The target is an anti-sigma factor antagonist from Saprospira, or possibly one domain of it. The binding site is a mostly helical surface that mixes nonpolar side chains with serines, threonines and arginines.

Target sequence: MTFQLEQQDEICILELDDLWNPEENQSIIQEVERLIAQGQRLFLIDLGQMQFMNSSGLAFLISILTRARSAGGELALCRISPKIEQLLLMTRLRSTFEVADSREEALNILQALTKN

The starting design is a 94-residue minibinder: MSPEERYNRYVIREIRRLIRELKRATDLAEKKRVIRRYEPRLRRLLEGLPNLLDEIKRAADVYFDQYDKFDNEDAFEIFLAFFEIVLDFLEQQQ

Modelled complex:
Amino acid sequence: MTFQLEQQDEICILELDDLWNPEENQSIIQEVERLIAQGQRLFLIDLGQMQFMNSSGLAFLISILTRARSAGGELALCRISPKIEQLLLMTRLRSTFEVADSREEALNILQALTKN
Amino acid sequence: MSPEERYNRYVIREIRRLIRELKRATDLAEKKRVIRRYEPRLRRLLEGLPNLLDEIKRAADVYFDQYDKFDNEDAFEIFLAFFEIVLDFLEQQQ
């Protein structure tokens, strides 16, 4: 299972278990672009099934963040592993992302943006 | 090809060259010399990218401010990992 998509309260939730294949990553980016064209603005990526990530995976997260913010929305991450958090800290990218410990917390962060 | 696409390809080419040369360098002094050669141009090129997040531009500036003080291989591996992320991001924009 490489990719699962669902909708909740104007939030698109992506549960991903692997971001090592650049071609598969591009396919997901294209689907996100399609959703944005249809009005989607808020994205949650649940990384609870992923223990580590390479540079292509981090670039993917940045690509989704950039597209969401360009559309006036936001991206939140949840359930990042200690190894992924360490990589974000080491590369100085941790503060770039909204990160939550749970899916519920991430949803609350994004839902607060819809009330403004 | 639009001017923005031409600019992006030039930045991609320059970052790719930096990464290649940094990987070929065998000691800390040579690695610093490689980075010093690219620093002024890459600072300007990254600033000129409208679609690169400000947070990432600021992170690049920190790396360029600090590489002269790096004293171990791990610091250069982190530098390299950061620019590999930027390169992959720019290539995904095309």

All structures and effects here are computed by comparing modelled interfaces, and none is measured. Replaced residues belong to the binder, and their contact partners to the target. Each variant is made from, and compared with, the best design so far.

## Variant 1

Problem: In helix 3, Gln66 hydrogen-bonds to the target's Arg92. In helix 4, Ala81 grazes Thr91. What does Gln66Asp+Ala81Ile do?

Solution: The predicted effect is strongly positive, and both replacements are kept. Asp66 forms a salt bridge with Arg92, while the larger Ile81 rests against Thr91. Charge pairing and fuller packing could each contribute.

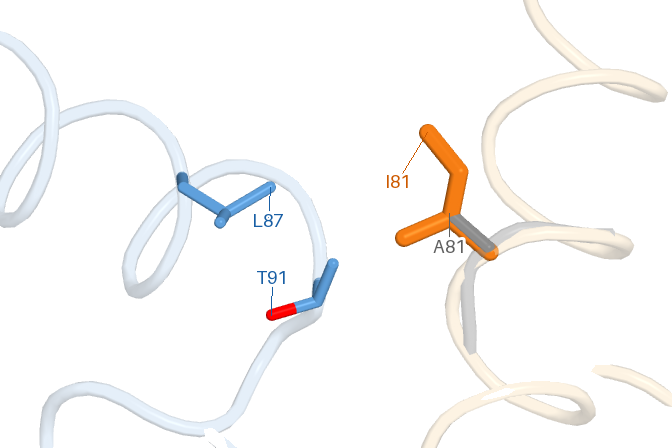
Ala81Ile beside Leu87 and Thr91, with the old side chain gray, the new one orange and target residues blue. Throughout, dashed lines are the polar contacts of just the one model drawn; the description keeps to bonds found in a majority of the models.

## Variant 2

Problem: Asp66 pairs with Arg92, and helix 4's Ile85 nestles among the target's Ser55, Leu58, Ala59, Thr91 and Leu93. How does Asp66Tyr+Ile85Leu fare?

Solution: The predicted effect is strongly negative, with no reliable binding pose. Tyrosine removes the charge that complements Arg92, and leucine branches differently in a crowded spot. Either could be responsible.

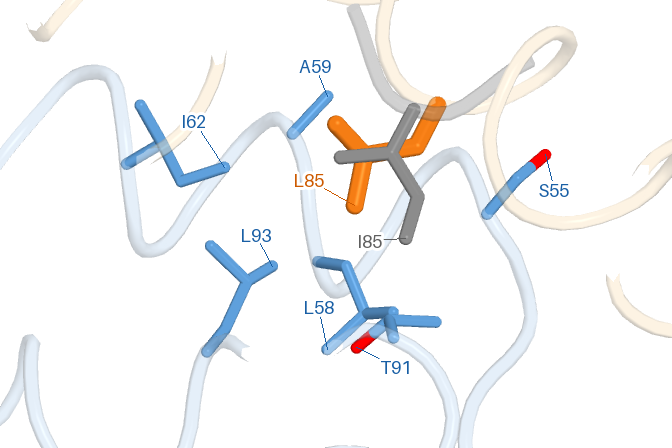
Ile85Leu among the target's Ser55, Leu58, Ala59, Thr91 and Leu93.

## Variant 3

Problem: Phe89, in helix 4, lies against the target's Ala59, Ile62, Ser63 and Thr66. What follows from Phe89Trp?

Solution: This replacement has a large negative predicted effect. Trp89 retains only Ile62 and Ser63. Elsewhere, binder Tyr63 loses its hydrogen bond to the Thr91 backbone, and Ile85 leaves Ala59. The bigger ring probably disturbs the surrounding fit.

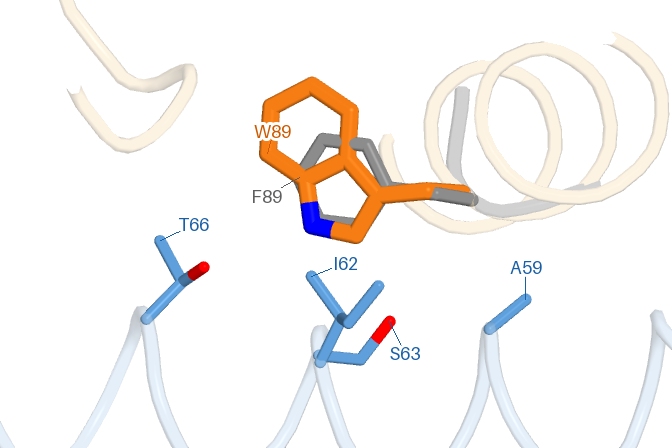
Phe89Trp with the target's Ala59, Ile62, Ser63 and Thr66.

## Variant 4

Problem: Along helix 4, Ile85 occupies its pocket and Asp88 hydrogen-bonds to Ser55 and the Ser56 backbone. Gln92 touches Ala59 and hydrogen-bonds with Gln26, Ser56 and Ser63. What about Ile85Leu+Asp88Glu+Gln92Lys?

Solution: The predicted effect is sharply negative, and the complex cannot be modelled confidently. Longer side chains at 88 and 92 may misplace the hydrogen bonds, though leucine at 85 is again a suspect.

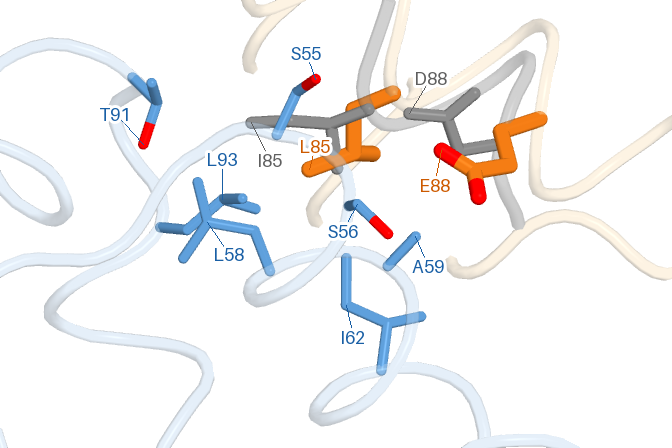
Ile85Leu+Asp88Glu near the target's Ser55, Ser56, Leu58 and Ala59.

## Variant 5

Problem: Arg13 in helix 1 and Glu77 in helix 4 have no lasting target contact, while Ile78 leans on Met90. What does Arg13Glu+Glu77Ser+Ile78Gly do?

Solution: The predicted effect is positive, and all three are carried forward. Glu13 makes no steady contact, Ser77 brushes Met90, and Gly78 brushes Met90 and Thr91. Ile81 now packs against Met90, although binder Val62 and Tyr63 each lose a contact. Removing bulk may let helix 4 settle differently, but no replacement can be credited alone.

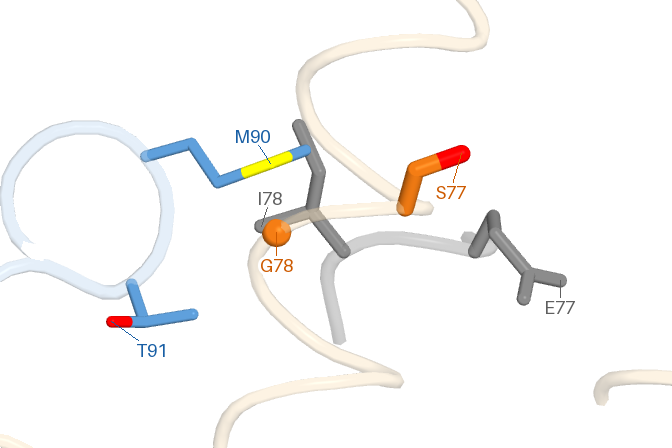
Glu77Ser+Ile78Gly beside the target's Met90 and Thr91.

## Variant 6

Problem: Loop residue Leu53 touches the target's Leu65 and Thr66, helix 3's Glu55 forms a salt bridge with Arg69, and Gln93 skims Ser63 and Arg67. How does Leu53Asn+Glu55Trp+Gln93Asp compare?

Solution: No dependable pose emerges, and the predicted effect is strongly negative. Giving up a hydrophobic contact and a charge pair together is a plausible cause.

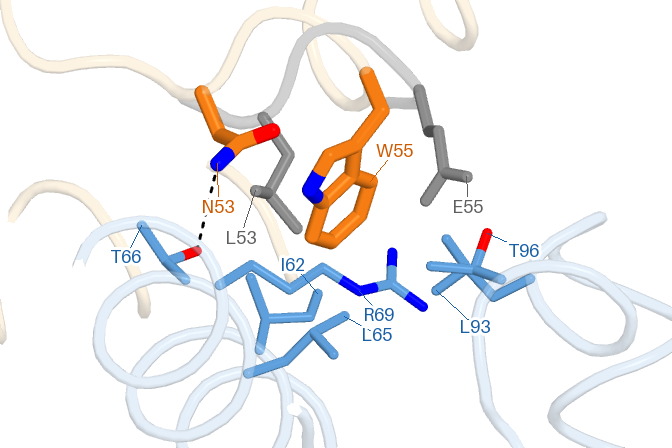
Leu53Asn+Glu55Trp near the target's Leu65, Thr66 and Arg69.

## Variant 7

Problem: Leu53 covers Leu65 and Thr66, Glu84 grazes the target's Ser55, and Gln92 rests on Ala59. What comes of Leu53Glu+Glu84Asp+Gln92Met?

Solution: The predicted effect is heavily negative. Yet Glu53 keeps Leu65 and pairs with Arg69, Asp84 still grazes Ser55, and Met92 touches Ala59 and Phe60, with a backbone hydrogen bond to Gln26. These contacts do not explain the decline.

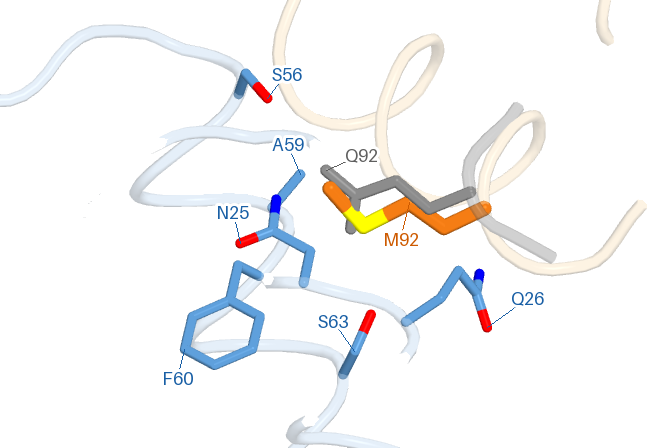
Gln92Met with the target's Gln26, Ala59, Phe60 and Ser63.

## Variant 8

Problem: Ser77 lightly touches Met90, and Ile85 sits in the pocket lined by Leu58 and Leu93. What does Ser77Asp+Ile85Asp do?

Solution: A large negative effect is predicted, with no trustworthy pose. Burying a carboxylate among leucines is costly, so Asp85 is the likelier cause, though it is not tested alone.

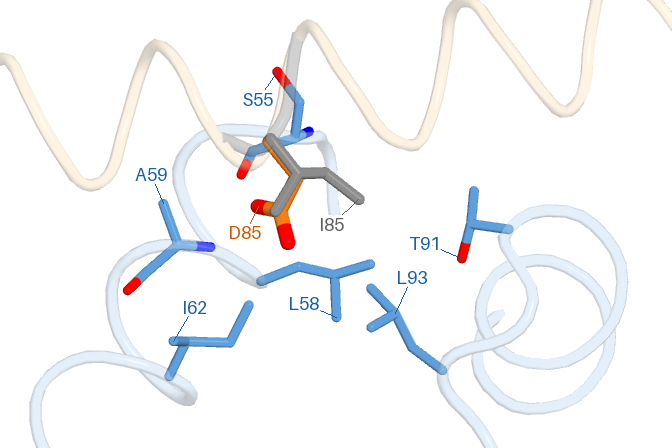
Ile85Asp laid onto the earlier design's pose, near the target's Leu58, Ala59 and Leu93.

## Variant 9

Problem: Leu53 meets Leu65 and Thr66, Glu55 pairs with Arg69, and Phe89 meets Ile62 and Ser63. How does Leu53Phe+Glu55Arg+Phe89Leu fare?

Solution: The predicted effect is strongly negative. Phe53 has no stable contact, Arg55 reaches Thr96 but lies close to Arg69, and Leu89 trades Ser63 for Ala59. Repulsion between the arginines probably compounds the lost packing.

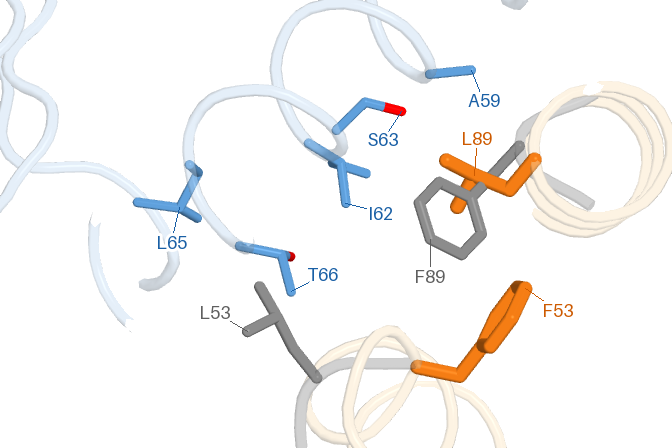
Leu53Phe+Phe89Leu near the target's Ala59, Ile62, Leu65 and Thr66.

## Variant 10

Problem: Glu55 pairs with Arg69, neighbouring Ile56 touches the target's Ile62, and Asp74 skims Met90. What follows from Glu55Lys+Ile56Leu+Asp74Asn?

Solution: Here the predicted effect is negative. Lys55 hydrogen-bonds to the Ser95 backbone, Leu56 adds Leu93 to its contacts, and Asn74 still skims Met90. The new contacts apparently fail to repay the missing salt bridge.

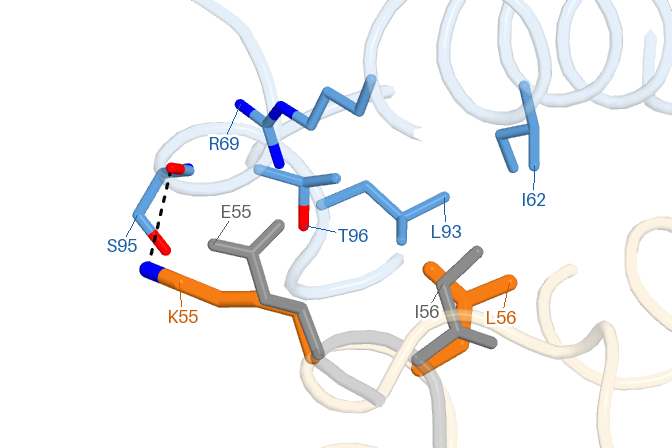
Glu55Lys+Ile56Leu with the target's Ile62, Arg69, Leu93 and Ser95.

## Variant 11

Problem: Loop residue Asn51 brushes the target's Thr66, Ile85 fills its pocket, and Phe89 covers Ile62 and Ser63. What about Asn51Thr+Ile85Phe+Phe89Val?

Solution: The predicted effect is strongly negative. Thr51 makes no lasting contact, Phe85 gains Ile62 but loses Thr91, and Val89 touches only Ala59. Leu53 also leaves Leu65. A ring at 85 seems a poor substitute for one at 89.

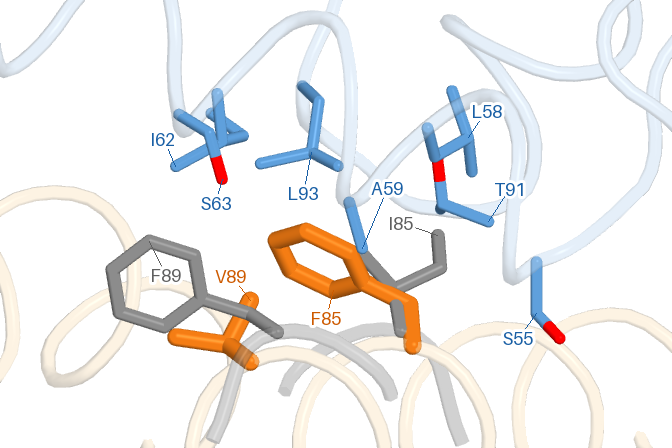
Ile85Phe+Phe89Val near the target's Leu58, Ala59, Ile62 and Ser63.

## Variant 12

Problem: Phe89 lies across the target's Ile62 and Ser63. What does Phe89Leu do alone?

Solution: Its predicted effect is negative. Leu89 touches Ala59 and Ile62 but misses Ser63, while Ile85 loses Leu93 and Gln92 loses Ala59. With tryptophan also unfavorable, this patch seems to suit phenylalanine's size and flat shape.

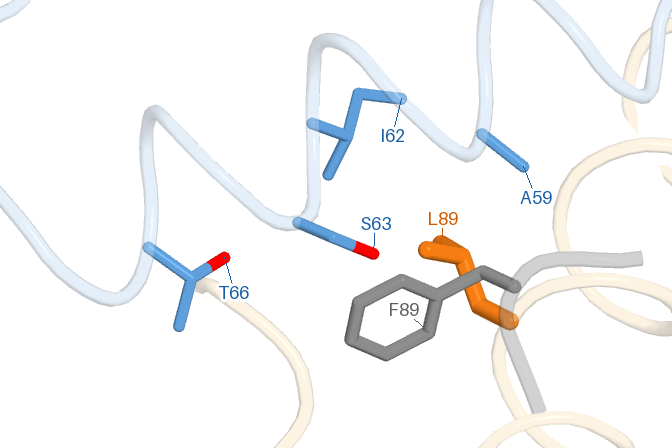
Phe89Leu with the target's Ala59, Ile62, Ser63 and Thr66.

## Variant 13

Problem: Glu55 and Asp66 form salt bridges with the target's Arg69 and Arg92, respectively. How does Glu55His+Asp66Phe compare?

Solution: Both bridges disappear, and the predicted effect is strongly negative. His55 rests on Thr96, and Phe66 finds no steady partner. Binder Val62 regains Arg92, but such packing probably cannot replace two charge pairs.

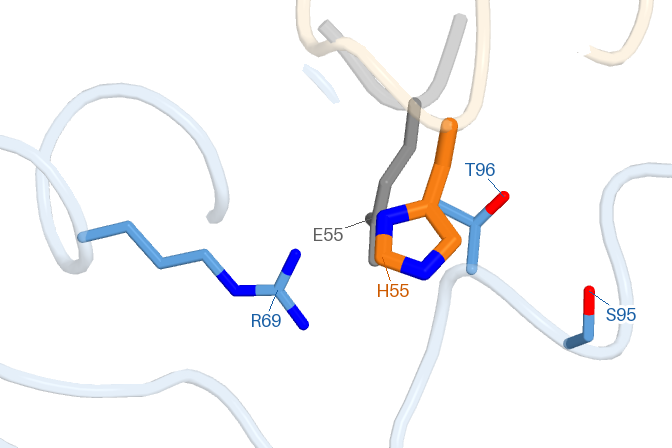
Glu55His near the target's Arg69, Ser95 and Thr96.

## Variant 14

Problem: Glu55 offers its carboxylate to the target's Arg69. What does Glu55Asp do?

Solution: The predicted effect is neutral, so Glu55 stays. Asp55 preserves the bridge and also touches Thr96, suggesting that charge matters more here than length.

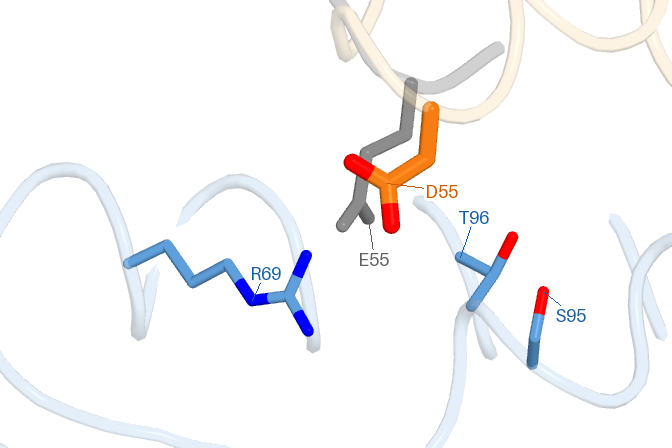
Glu55Asp beside the target's Arg69, Ser95 and Thr96.

## Variant 15

Problem: Gly78 brushes Met90 and Thr91, while Asp88 hydrogen-bonds to the target's Ser55 and Ser56. What comes of Gly78Asp+Asp88Ser?

Solution: The pair has a large negative predicted effect. Asp78 presses on Met90, which Ile81 loses, and Ser88 only grazes Ser55, Ser56 and Ala59. Both the lost hydrogen bonds and a charge against methionine may hurt.

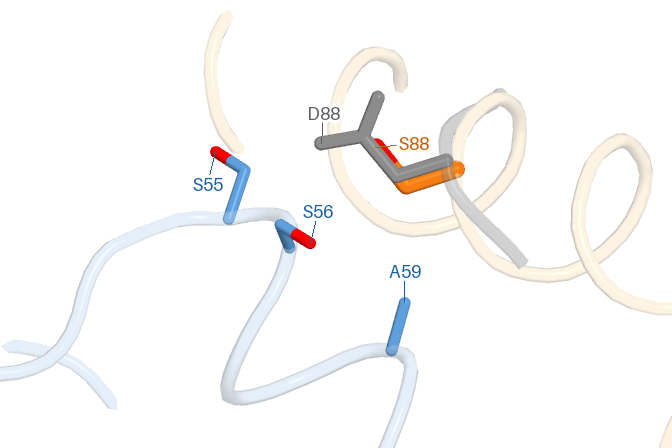
Asp88Ser with the target's Ser55, Ser56 and Ala59.

## Variant 16

Problem: Ile85 contacts the target's Ser55, Leu58, Ala59, Thr91 and Leu93. How does Ile85Thr fare?

Solution: The predicted effect is positive, and Thr85 is adopted. It packs against just Leu58 and Ala59, so added contact is not the explanation. Threonine is smaller, uncharged and branched like isoleucine, and may fit with less strain.

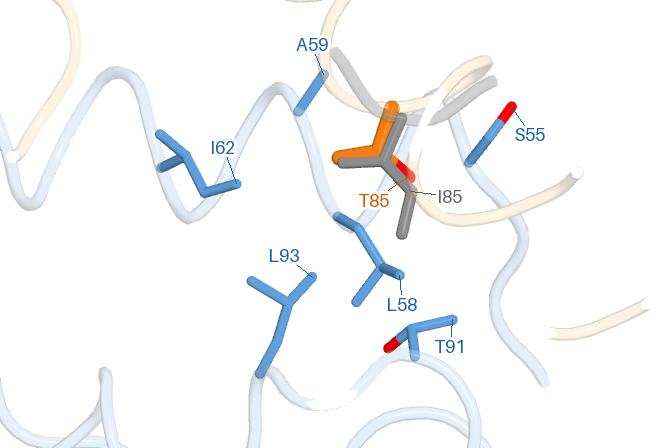
Ile85Thr among the target's Ser55, Leu58, Ala59, Thr91 and Leu93.

## Variant 17

Problem: Tyr38 in helix 2 has no regular target contact, while Gln92 touches Ala59 and hydrogen-bonds to Ser63. What does Tyr38His+Gln92Glu do?

Solution: The predicted effect is negligible, and neither is kept. His38 remains out of contact. Glu92 holds Ser63, swaps Ala59 for Ile29 and pairs with Arg67. The cost of shedding water from its charge may offset the new bridge.

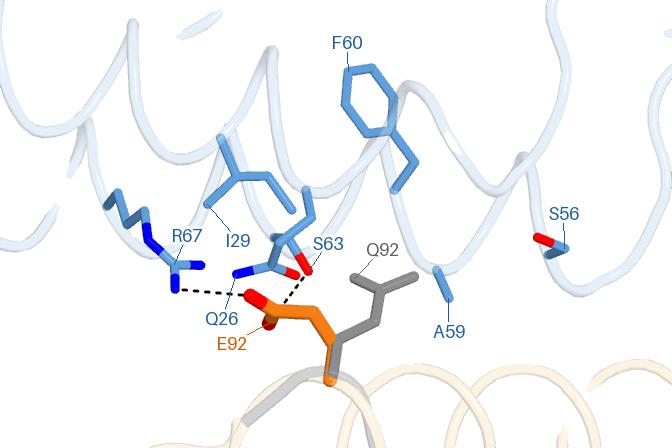
Gln92Glu near the target's Ile29, Ala59, Ser63 and Arg67.

## What the target wants

The best design overall is variant 16, carrying Arg13Glu+Gln66Asp+Glu77Ser+Ile78Gly+Ala81Ile+Ile85Thr. Its interface is confidently modelled and predicted to be far better than the starting one.

Final sequence: MSPEERYNRYVIEEIRRLIRELKRATDLAEKKRVIRRYEPRLRRLLEGLPNLLDEIKRAADVYFDDYDKFDNEDAFSGFLIFFETVLDFLEQQQ

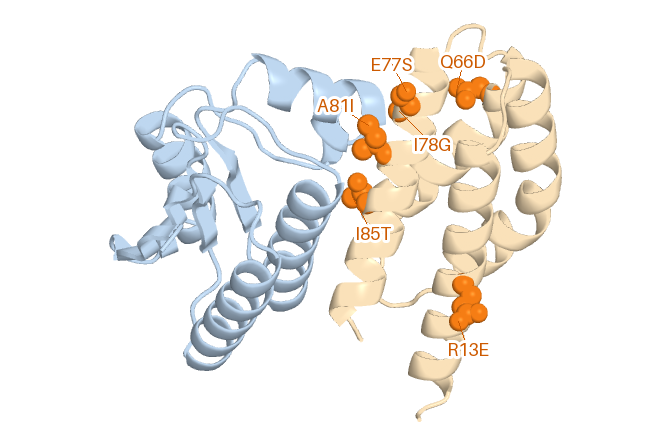
The final complex, with the target pale blue, the binder pale orange and side chains that differ from the start as orange spheres.

The predictions favor acids at binder positions 55 and 66, facing the target's Arg69 and Arg92, with either Glu or Asp serving at 55. Nonpolar contact comes from Leu53 on Leu65, Ile56 on Ile62, Ile81 on Leu87 and Thr91, and Phe82 on Leu93. Binder Tyr63 rests on Arg92 and hydrogen-bonds to the Met90 backbone.

Single replacements give the clearest evidence, favoring a small threonine at 85 against Leu58 and Ala59, and phenylalanine at 89 over Ile62 and Ser63. The target's serines appear to want hydrogen-bond partners: Asp88 for Ser55 and Ser56, and Gln92 or Glu92 for Ser63.

The predictions disfavor tryptophan or leucine at 89. Less certainly, since these come in combinations, they disfavor positive or aromatic residues at 55, rings at 66, replacing Leu53 or Asp88, and leucine, phenylalanine or aspartate at 85.